Target, R-phycoerythrin subunit beta (cpeB) from Prochlorococcus marinus subsp. pastoris: MTVSKSNQILSNDRDLENISNKNIEDIKEFINTANSRLDAIDSITNNSHAIAADAVTAMICENQDSVNTKISLDTTNKMSVCLRDGEIILRIVSYLLISDDESVLSKNCLKDLKNTYLALGVPLKNAIRVFELMRDATISDLKSTVNSMKGEKEFLSDLISNTEFQFERIINLLR

Starting nanobody, numbered sequentially along the chain: QLQLVESGGGLVQPGGSLRLSCEASGFTFSSYTMGWYRQAPGKQRELVAFISTGGYTNYADSVKGRFTISRDNAKNTVYLQMNSLRPEDTAIYYCATYTWEGYTLFDYWGKGTPVTVSS

Predicted structure:
Amino acid sequence: MTVSKSNQILSNDRDLENISNKNIEDIKEFINTANSRLDAIDSITNNSHAIAADAVTAMICENQDSVNTKISLDTTNKMSVCLRDGEIILRIVSYLLISDDESVLSKNCLKDLKNTYLALGVPLKNAIRVFELMRDATISDLKSTVNSMKGEKEFLSDLISNTEFQFERIINLLR
Amino acid sequence: QLQLVESGGGLVQPGGSLRLSCEASGFTFSSYTMGWYRQAPGKQRELVAFISTGGYTNYADSVKGRFTISRDNAKNTVYLQMNSLRPEDTAIYYCATYTWEGYTLFDYWGKGTPVTVSS
Repeated sequence: MTVSKSNQILSNDRDLENISNKNIEDIKEFINTANSRLDAIDSITNNSHAIAADAVTAMICENQDSVNTKISLDTTNKMSVCLRDGEIILRIVSYLLISDDESVLSKNCLKDLKNTYLALGVPLKNAIRVFELMRDATISDLKSTVNSMKGEKEFLSDLISNTEFQFERIINLLR
Repeated sequence: QLQLVESGGGLVQPGGSLRLSCEASGFTFSSYTMGWYRQAPGKQRELVAFISTGGYTNYADSVKGRFTISRDNAKNTVYLQMNSLRPEDTAIYYCATYTWEGYTLFDYWGKGTPVTVSS
């Protein structure tokens, strides 16, 4: 809810006849924390192909037949759909972590995802597994990025919880 | 062009340990899921373990608790620590990766390093 906190600070400044040093310090701290939070979320977007591709590869490797390690073109083509959708989902999740505008879920037609995968022959179990691996990789990326930062890190718990919530909503579309 | 070079194989007695290394070199690539595979004489190649870029690991049931995969991204190297080795672990061990170039999946394999577990 970074937007609502900035509105609070601006409202307080309007109520005062003089800007105090404490209000200036509160604004600086808010900006520094907001920048750190945005940098962590931006890492998800910047790494979206890597996160999605790694999750698809991990799901494929988990499901390899111990007798045959070759991956068919049919599997590759179906899982490339999950890769592209995974990149889109990571951008949507990043947007949702920055804002509360849930209308993006309706505009991107994610509610039809199950029927789309059934029509394309993408196994729903495999797609669900990819998105679970993406969730876990996204949380790992957030932890790594924030742990390398100096300063306030209390926003990490909220980012993780919100990330889990958004991924659960998306995964439930396939259930 | 990505090249994978395995090392650390050899002859070891049952119950012994070996550490395999796989160094990736060549053209600049993004981070990859890296895997160890093995092929015993007369058998098909099988997955032993893999490690994702984020550190997620998975193991074949036959090696769980005995083998550990790890990576050092600064050295572009993946390791397989093999403990409590058994004669059934005798095989040529291959380092491999499956990587996406856009939306096309490619596989890259090393030449393999032999491991013999024998009295």

All structures and outcomes here are computed predictions; none comes from an experiment.

## Step 1: W100M

Is W100M predicted to hurt binding?

Result: Yes, predicted binding suffers. The binder's Trp100, in CDR3, lies against target Ala53, Val56, Thr76, Met79, Ser80 and Leu83 and hydrogen-bonds to Thr57. Methionine keeps only Ala53, Val56 and Leu83, suggesting that this patch suits a broad ring with a hydrogen-bond donor. The starting design remains the current lead.

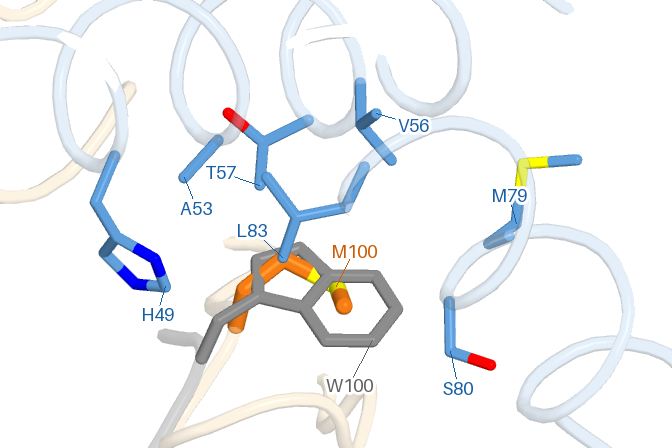
W100M near target Ala53, Val56, Thr57 and Leu83, with the old side chain gray, the new one orange and target residues blue. These views use one predicted model apiece and draw its polar contacts as dashes; only those that persist from model to model count as bonds in the text.

## Step 2: Y32H, Y56S

What is the binding outcome of Y32H with Y56S?

Result: Essentially unchanged predicted binding, and neither edit is kept. Binder residue 32 only grazes target Asp54 either way. In CDR2, Tyr56 hydrogen-bonds to target Glu62 and Arg129 and rests on Leu133, all of which serine scarcely reaches. The contacts leave unclear why this costs so little.

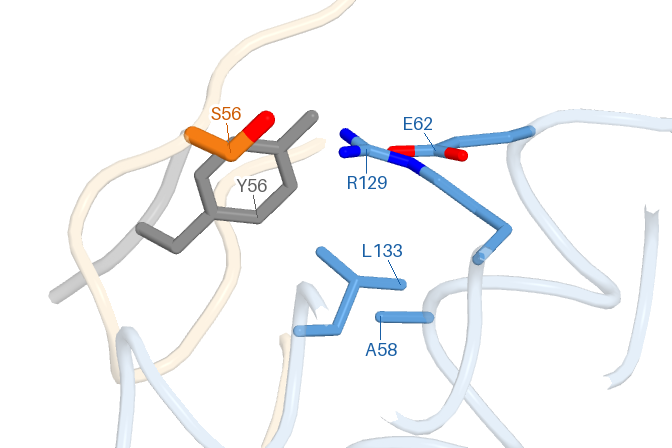
Y56S beside target Glu62, Arg129 and Leu133.

## Step 3: Y56S, D107E

Gain, loss or no change from Y56S with D107E?

Result: A predicted loss, so the current lead stays. Binder residue 107 makes no lasting contact in either form, leaving the missing tyrosine as a plausible but unproven cause.

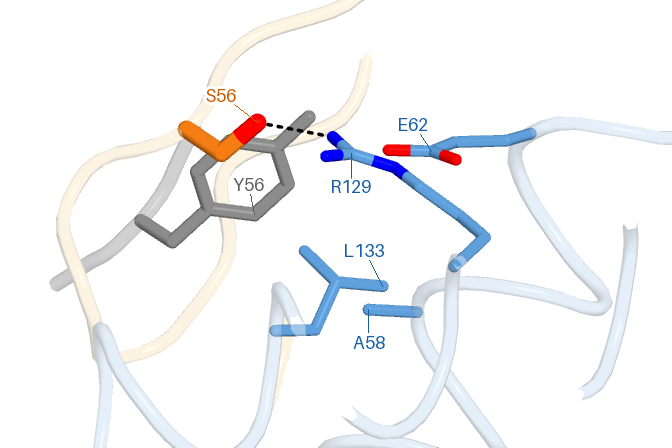
Y56S with target Ala58, Glu62, Arg129 and Leu133.

## Step 4: T33A, Y56S

Before T33A and Y56S go on the order sheet, do they hurt binding?

Result: Yes, predicted binding suffers badly, and both are dropped. The binder's Thr33 hydrogen-bonds to target Asp54 and touches Thr57. Alanine has no hydroxyl for that bond, but this variant cannot be placed reliably, so its contacts are unknown.

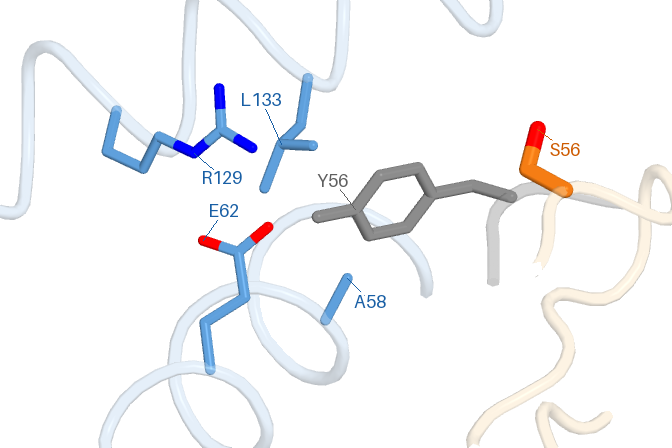
Y56S and nearby target Glu62, Arg129 and Leu133.

## Step 5: T33S, Y56S

How does binding fare with T33S and Y56S?

Result: Greatly impaired predicted binding, and the current lead stays. Again no dependable binding geometry emerges. Serine retains the hydroxyl of binder Thr33, hinting that threonine's methyl matters too, although Y56S clouds that inference.

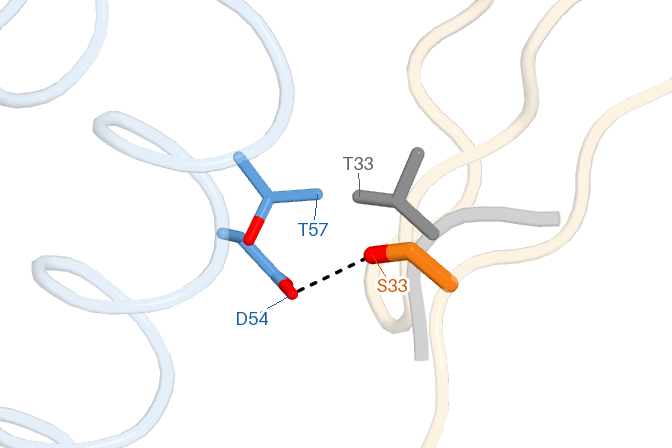
T33S beside target Asp54 and Thr57.

## Step 6: S52V, D107E

Gain, loss or no change from S52V with D107E?

Result: A predicted gain, making this the current lead. Binder Ser52 only brushes target Asp54, whereas valine sits against Asp54 and Ala58, and the neighbouring binder Gly54 gains a backbone hydrogen bond to Asp54. Binder Glu107 skims target Thr69, Lys70 and Ile71. A snugger fit against the helix may outweigh the hydrogen bonds lost by binder Thr33 and Tyr98, but neither edit is tested alone.

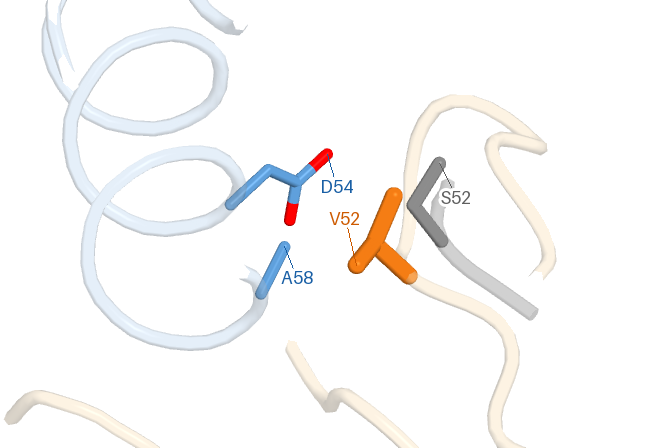
S52V beside target Asp54 and Ala58.

## Step 7: T33H, Y56Q, Y98Q, E107I

Would T33H, Y56Q, Y98Q and E107I together hurt binding?

Result: Yes, predicted binding falls sharply, and none is kept. In the current lead, Thr33 and Tyr98 both touch target Thr57, with Tyr98 also covering Cys61 and Ile71. Crowding from histidine or lost aromatic surface could be responsible, but no trustworthy complex is available to tell.

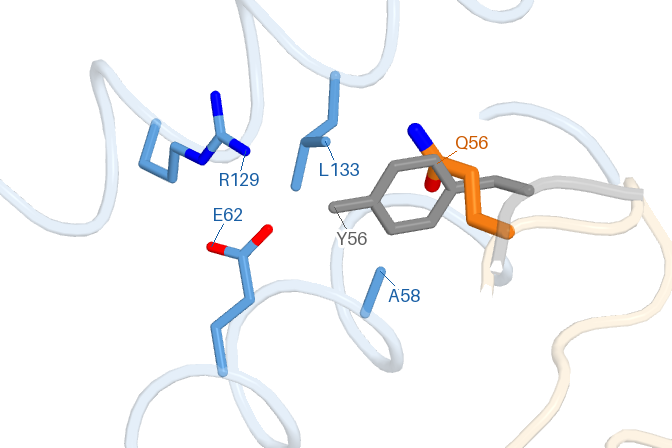
Y56Q near target Ala58, Glu62, Arg129 and Leu133.

## Step 8: Y56S, E107D

What happens to binding with Y56S and E107D?

Result: Greatly impaired predicted binding, so the current lead stands. Binder Ser56 gives up tyrosine's hold on target Ala58, Glu62, Arg129 and Leu133, and binder Gly54 loses its backbone bond. The contact between binder Asp107 and target Lys70 apparently cannot compensate.

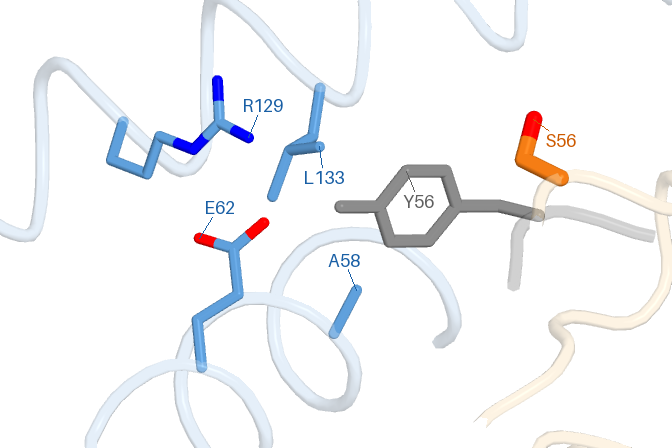
Y56S shown with target Ala58, Glu62, Arg129 and Leu133.

## Step 9: V52I, Y56S, E107D

Gain, loss or no change from V52I, Y56S and E107D?

Result: A predicted loss, and nothing carries forward. Binder Ile52 touches target Ala58 but no longer Asp54, while binder Ser56 and Asp107 make no stable contact. The loss is milder than in step 8, so isoleucine itself seems tolerated.

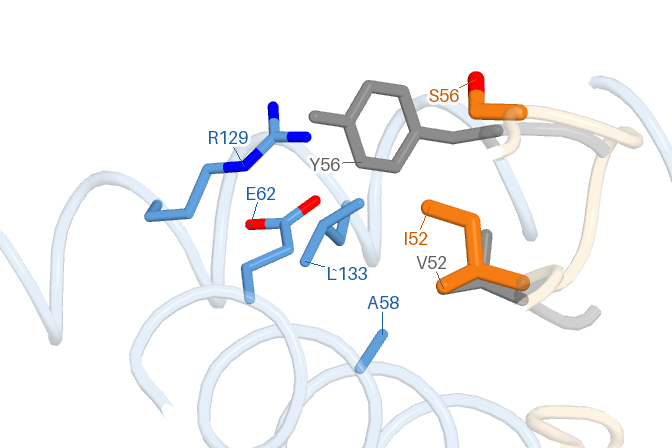
Y56S and V52I near target Ala58, Glu62 and Leu133, with the old binder overlaid on the new pose.

## Step 10: F27S, G35A, Y56S, T97A, Y108H

Do F27S, G35A, Y56S, T97A and Y108H together hurt binding?

Result: No, they are predicted to help slightly, and all enter the current lead. None of the new side chains holds onto the target. Elsewhere, binder Thr53, Trp100 and Glu107 settle against target Asp54, Met79 and Ile71, respectively, while some other contacts lapse. The edits may reshape the binder's loops, but none can be credited individually.

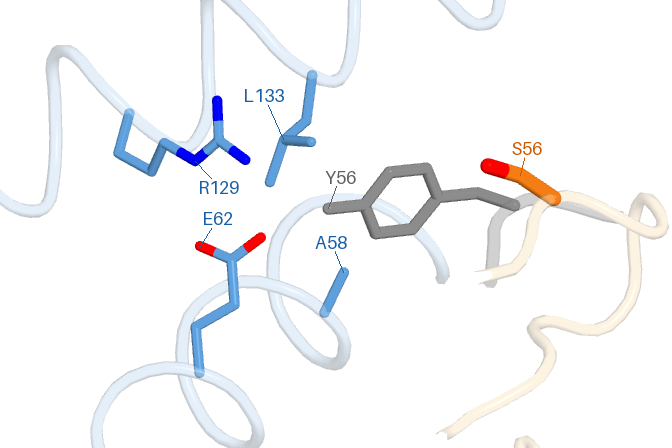
Y56S alongside target Glu62, Arg129 and Leu133.

## Step 11: F50W, G54R, S56L, H108D

What is the binding outcome of F50W, G54R, S56L and H108D?

Result: About the same predicted binding, so the set is not kept. Binder Trp50 adds a hydrogen bond to target Glu62, binder Arg54 forms a salt bridge with target Asp141, and binder Leu56 meets target Asp136 and Ala137. Binder residue 108 stays out of steady contact. These added interactions do not explain the flat outcome.

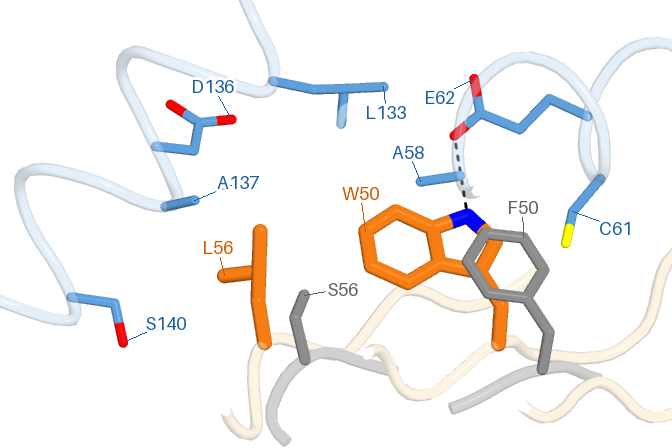
F50W and S56L near target Glu62, Leu133, Asp136 and Ala137.

## Step 12: S56L

Gain, loss or no change from S56L alone?

Result: No appreciable predicted change, and the current lead keeps Ser56. Leucine reaches target Asp136, but a nonpolar side chain probably earns little against an acidic residue.

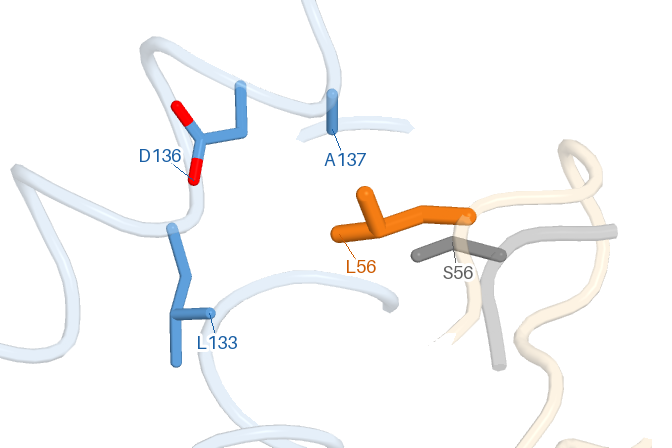
S56L beside target Leu133, Asp136 and Ala137.

## Step 13: L105V

Before L105V is ordered, is it expected to hurt binding?

Result: Yes, predicted binding slips slightly, so the binder keeps Leu105. Valine still touches target Ile71 and adds Thr76, while binder Phe50 loses contact with target Glu62. The shorter, branched side chain may subtly shift the fit.

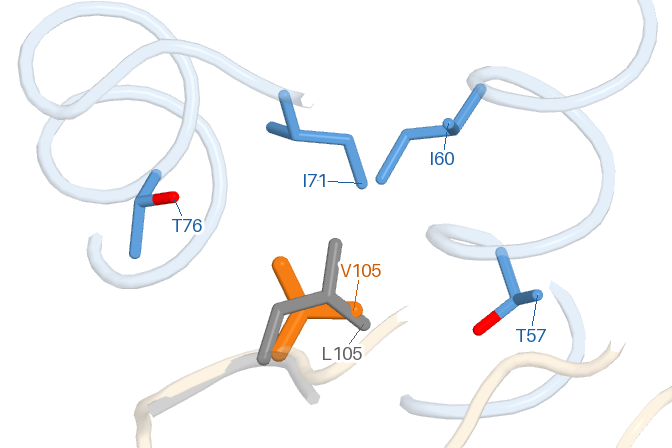
L105V among target Thr57, Ile60, Ile71 and Thr76.

## Step 14: F50W, G54R, S56L

How does binding fare with F50W, G54R and S56L?

Result: Slightly improved predicted binding, and this becomes the current lead. Binder Trp50 keeps phenylalanine's contacts with target Ala58, Cys61 and Glu62, adding Leu133 and a hydrogen bond to Glu62. Binder Arg54 retains glycine's backbone bond, extends along target Asn47 and Ala50, and pairs its charge with Asp141. Binder Leu56 meets target Asp136 and Ala137.

Since S56L alone is neutral, the benefit probably needs F50W, G54R or both. Step 11 differs only by H108D, which appears to cancel this small gain.

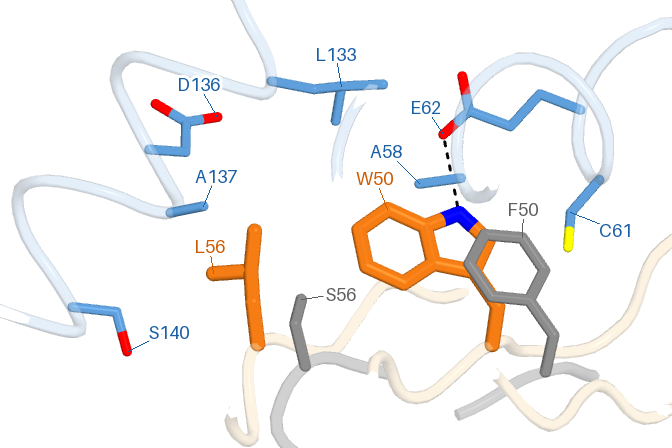
F50W and S56L with target Ala58, Cys61, Glu62, Asp136 and Ala137.

## Step 15: G102W, Y103W

Gain, loss or no change from G102W with Y103W?

Result: Essentially no predicted change, and neither is kept. Binder Trp102 merely grazes target Leu83. Binder Trp103 stays against target Leu83 and Arg84 but loses tyrosine's contact with Ser80 and hydrogen bond to Glu87. New contacts elsewhere may offset this.

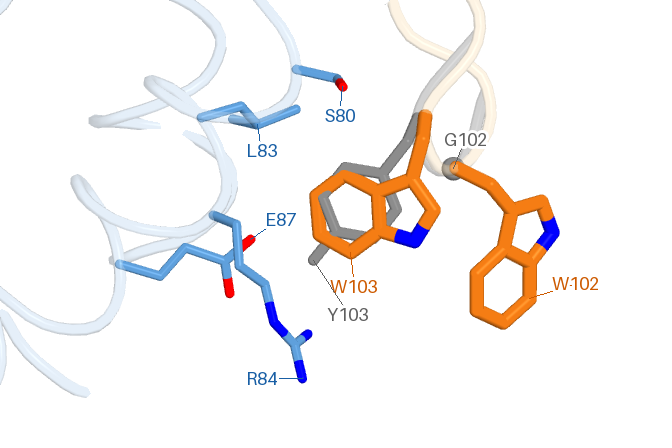
Y103W and G102W near target Ser80, Leu83, Arg84 and Glu87.

## What the predictions favor

The best design, from step 14, is predicted to bind far better than the start, with a confidently modelled interface: QLQLVESGGGLVQPGGSLRLSCEASGSTFSSYTMAWYRQAPGKQRELVAWIVTRGLTNYADSVKGRFTISRDNAKNTVYLQMNSLRPEDTAIYYCAAYTWEGYTLFEHWGKGTPVTVSS

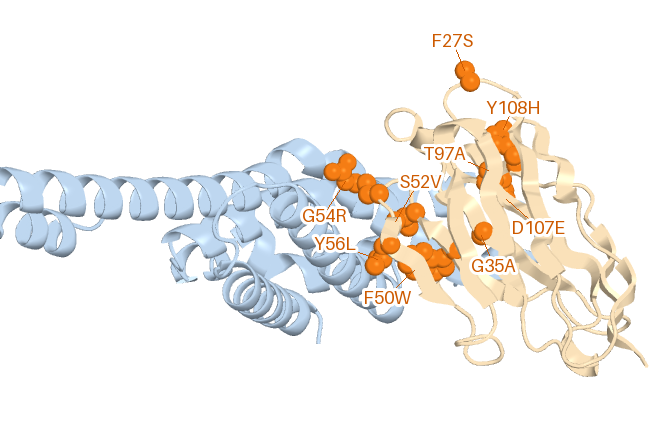
The final complex, with the target pale blue, the binder pale orange and side chains that differ from the start as orange spheres.

This design carries F27S, G35A, F50W, S52V, G54R, Y56L, T97A, D107E and Y108H.

In CDR3, the predictions favor a large aromatic, Trp100, spanning target Ala53, Val56 and Leu83, and an aliphatic Leu105 against target Ile71. Single edits support both. Binder Tyr98 and Glu107 also flank Ile71, while binder Tyr103 bonds to target Glu87.

In CDR2, where the gains come from grouped edits, they favor an aromatic donor at 50 for target Glu62, a branched nonpolar residue at 52, and a long cation at 54 for target Asp141. Binder Thr53 supplies hydrogen bonding to target Asp54. Binder position 56 depends on context: losing tyrosine usually accompanies a predicted loss, yet serine and leucine both serve once the other step 10 edits are present.

The predictions argue against shrinking binder Trp100 or Leu105 and, less certainly, against replacing Thr33 or putting aspartate at 108. Extra bulk at binder positions 102 and 103 brings no predicted benefit.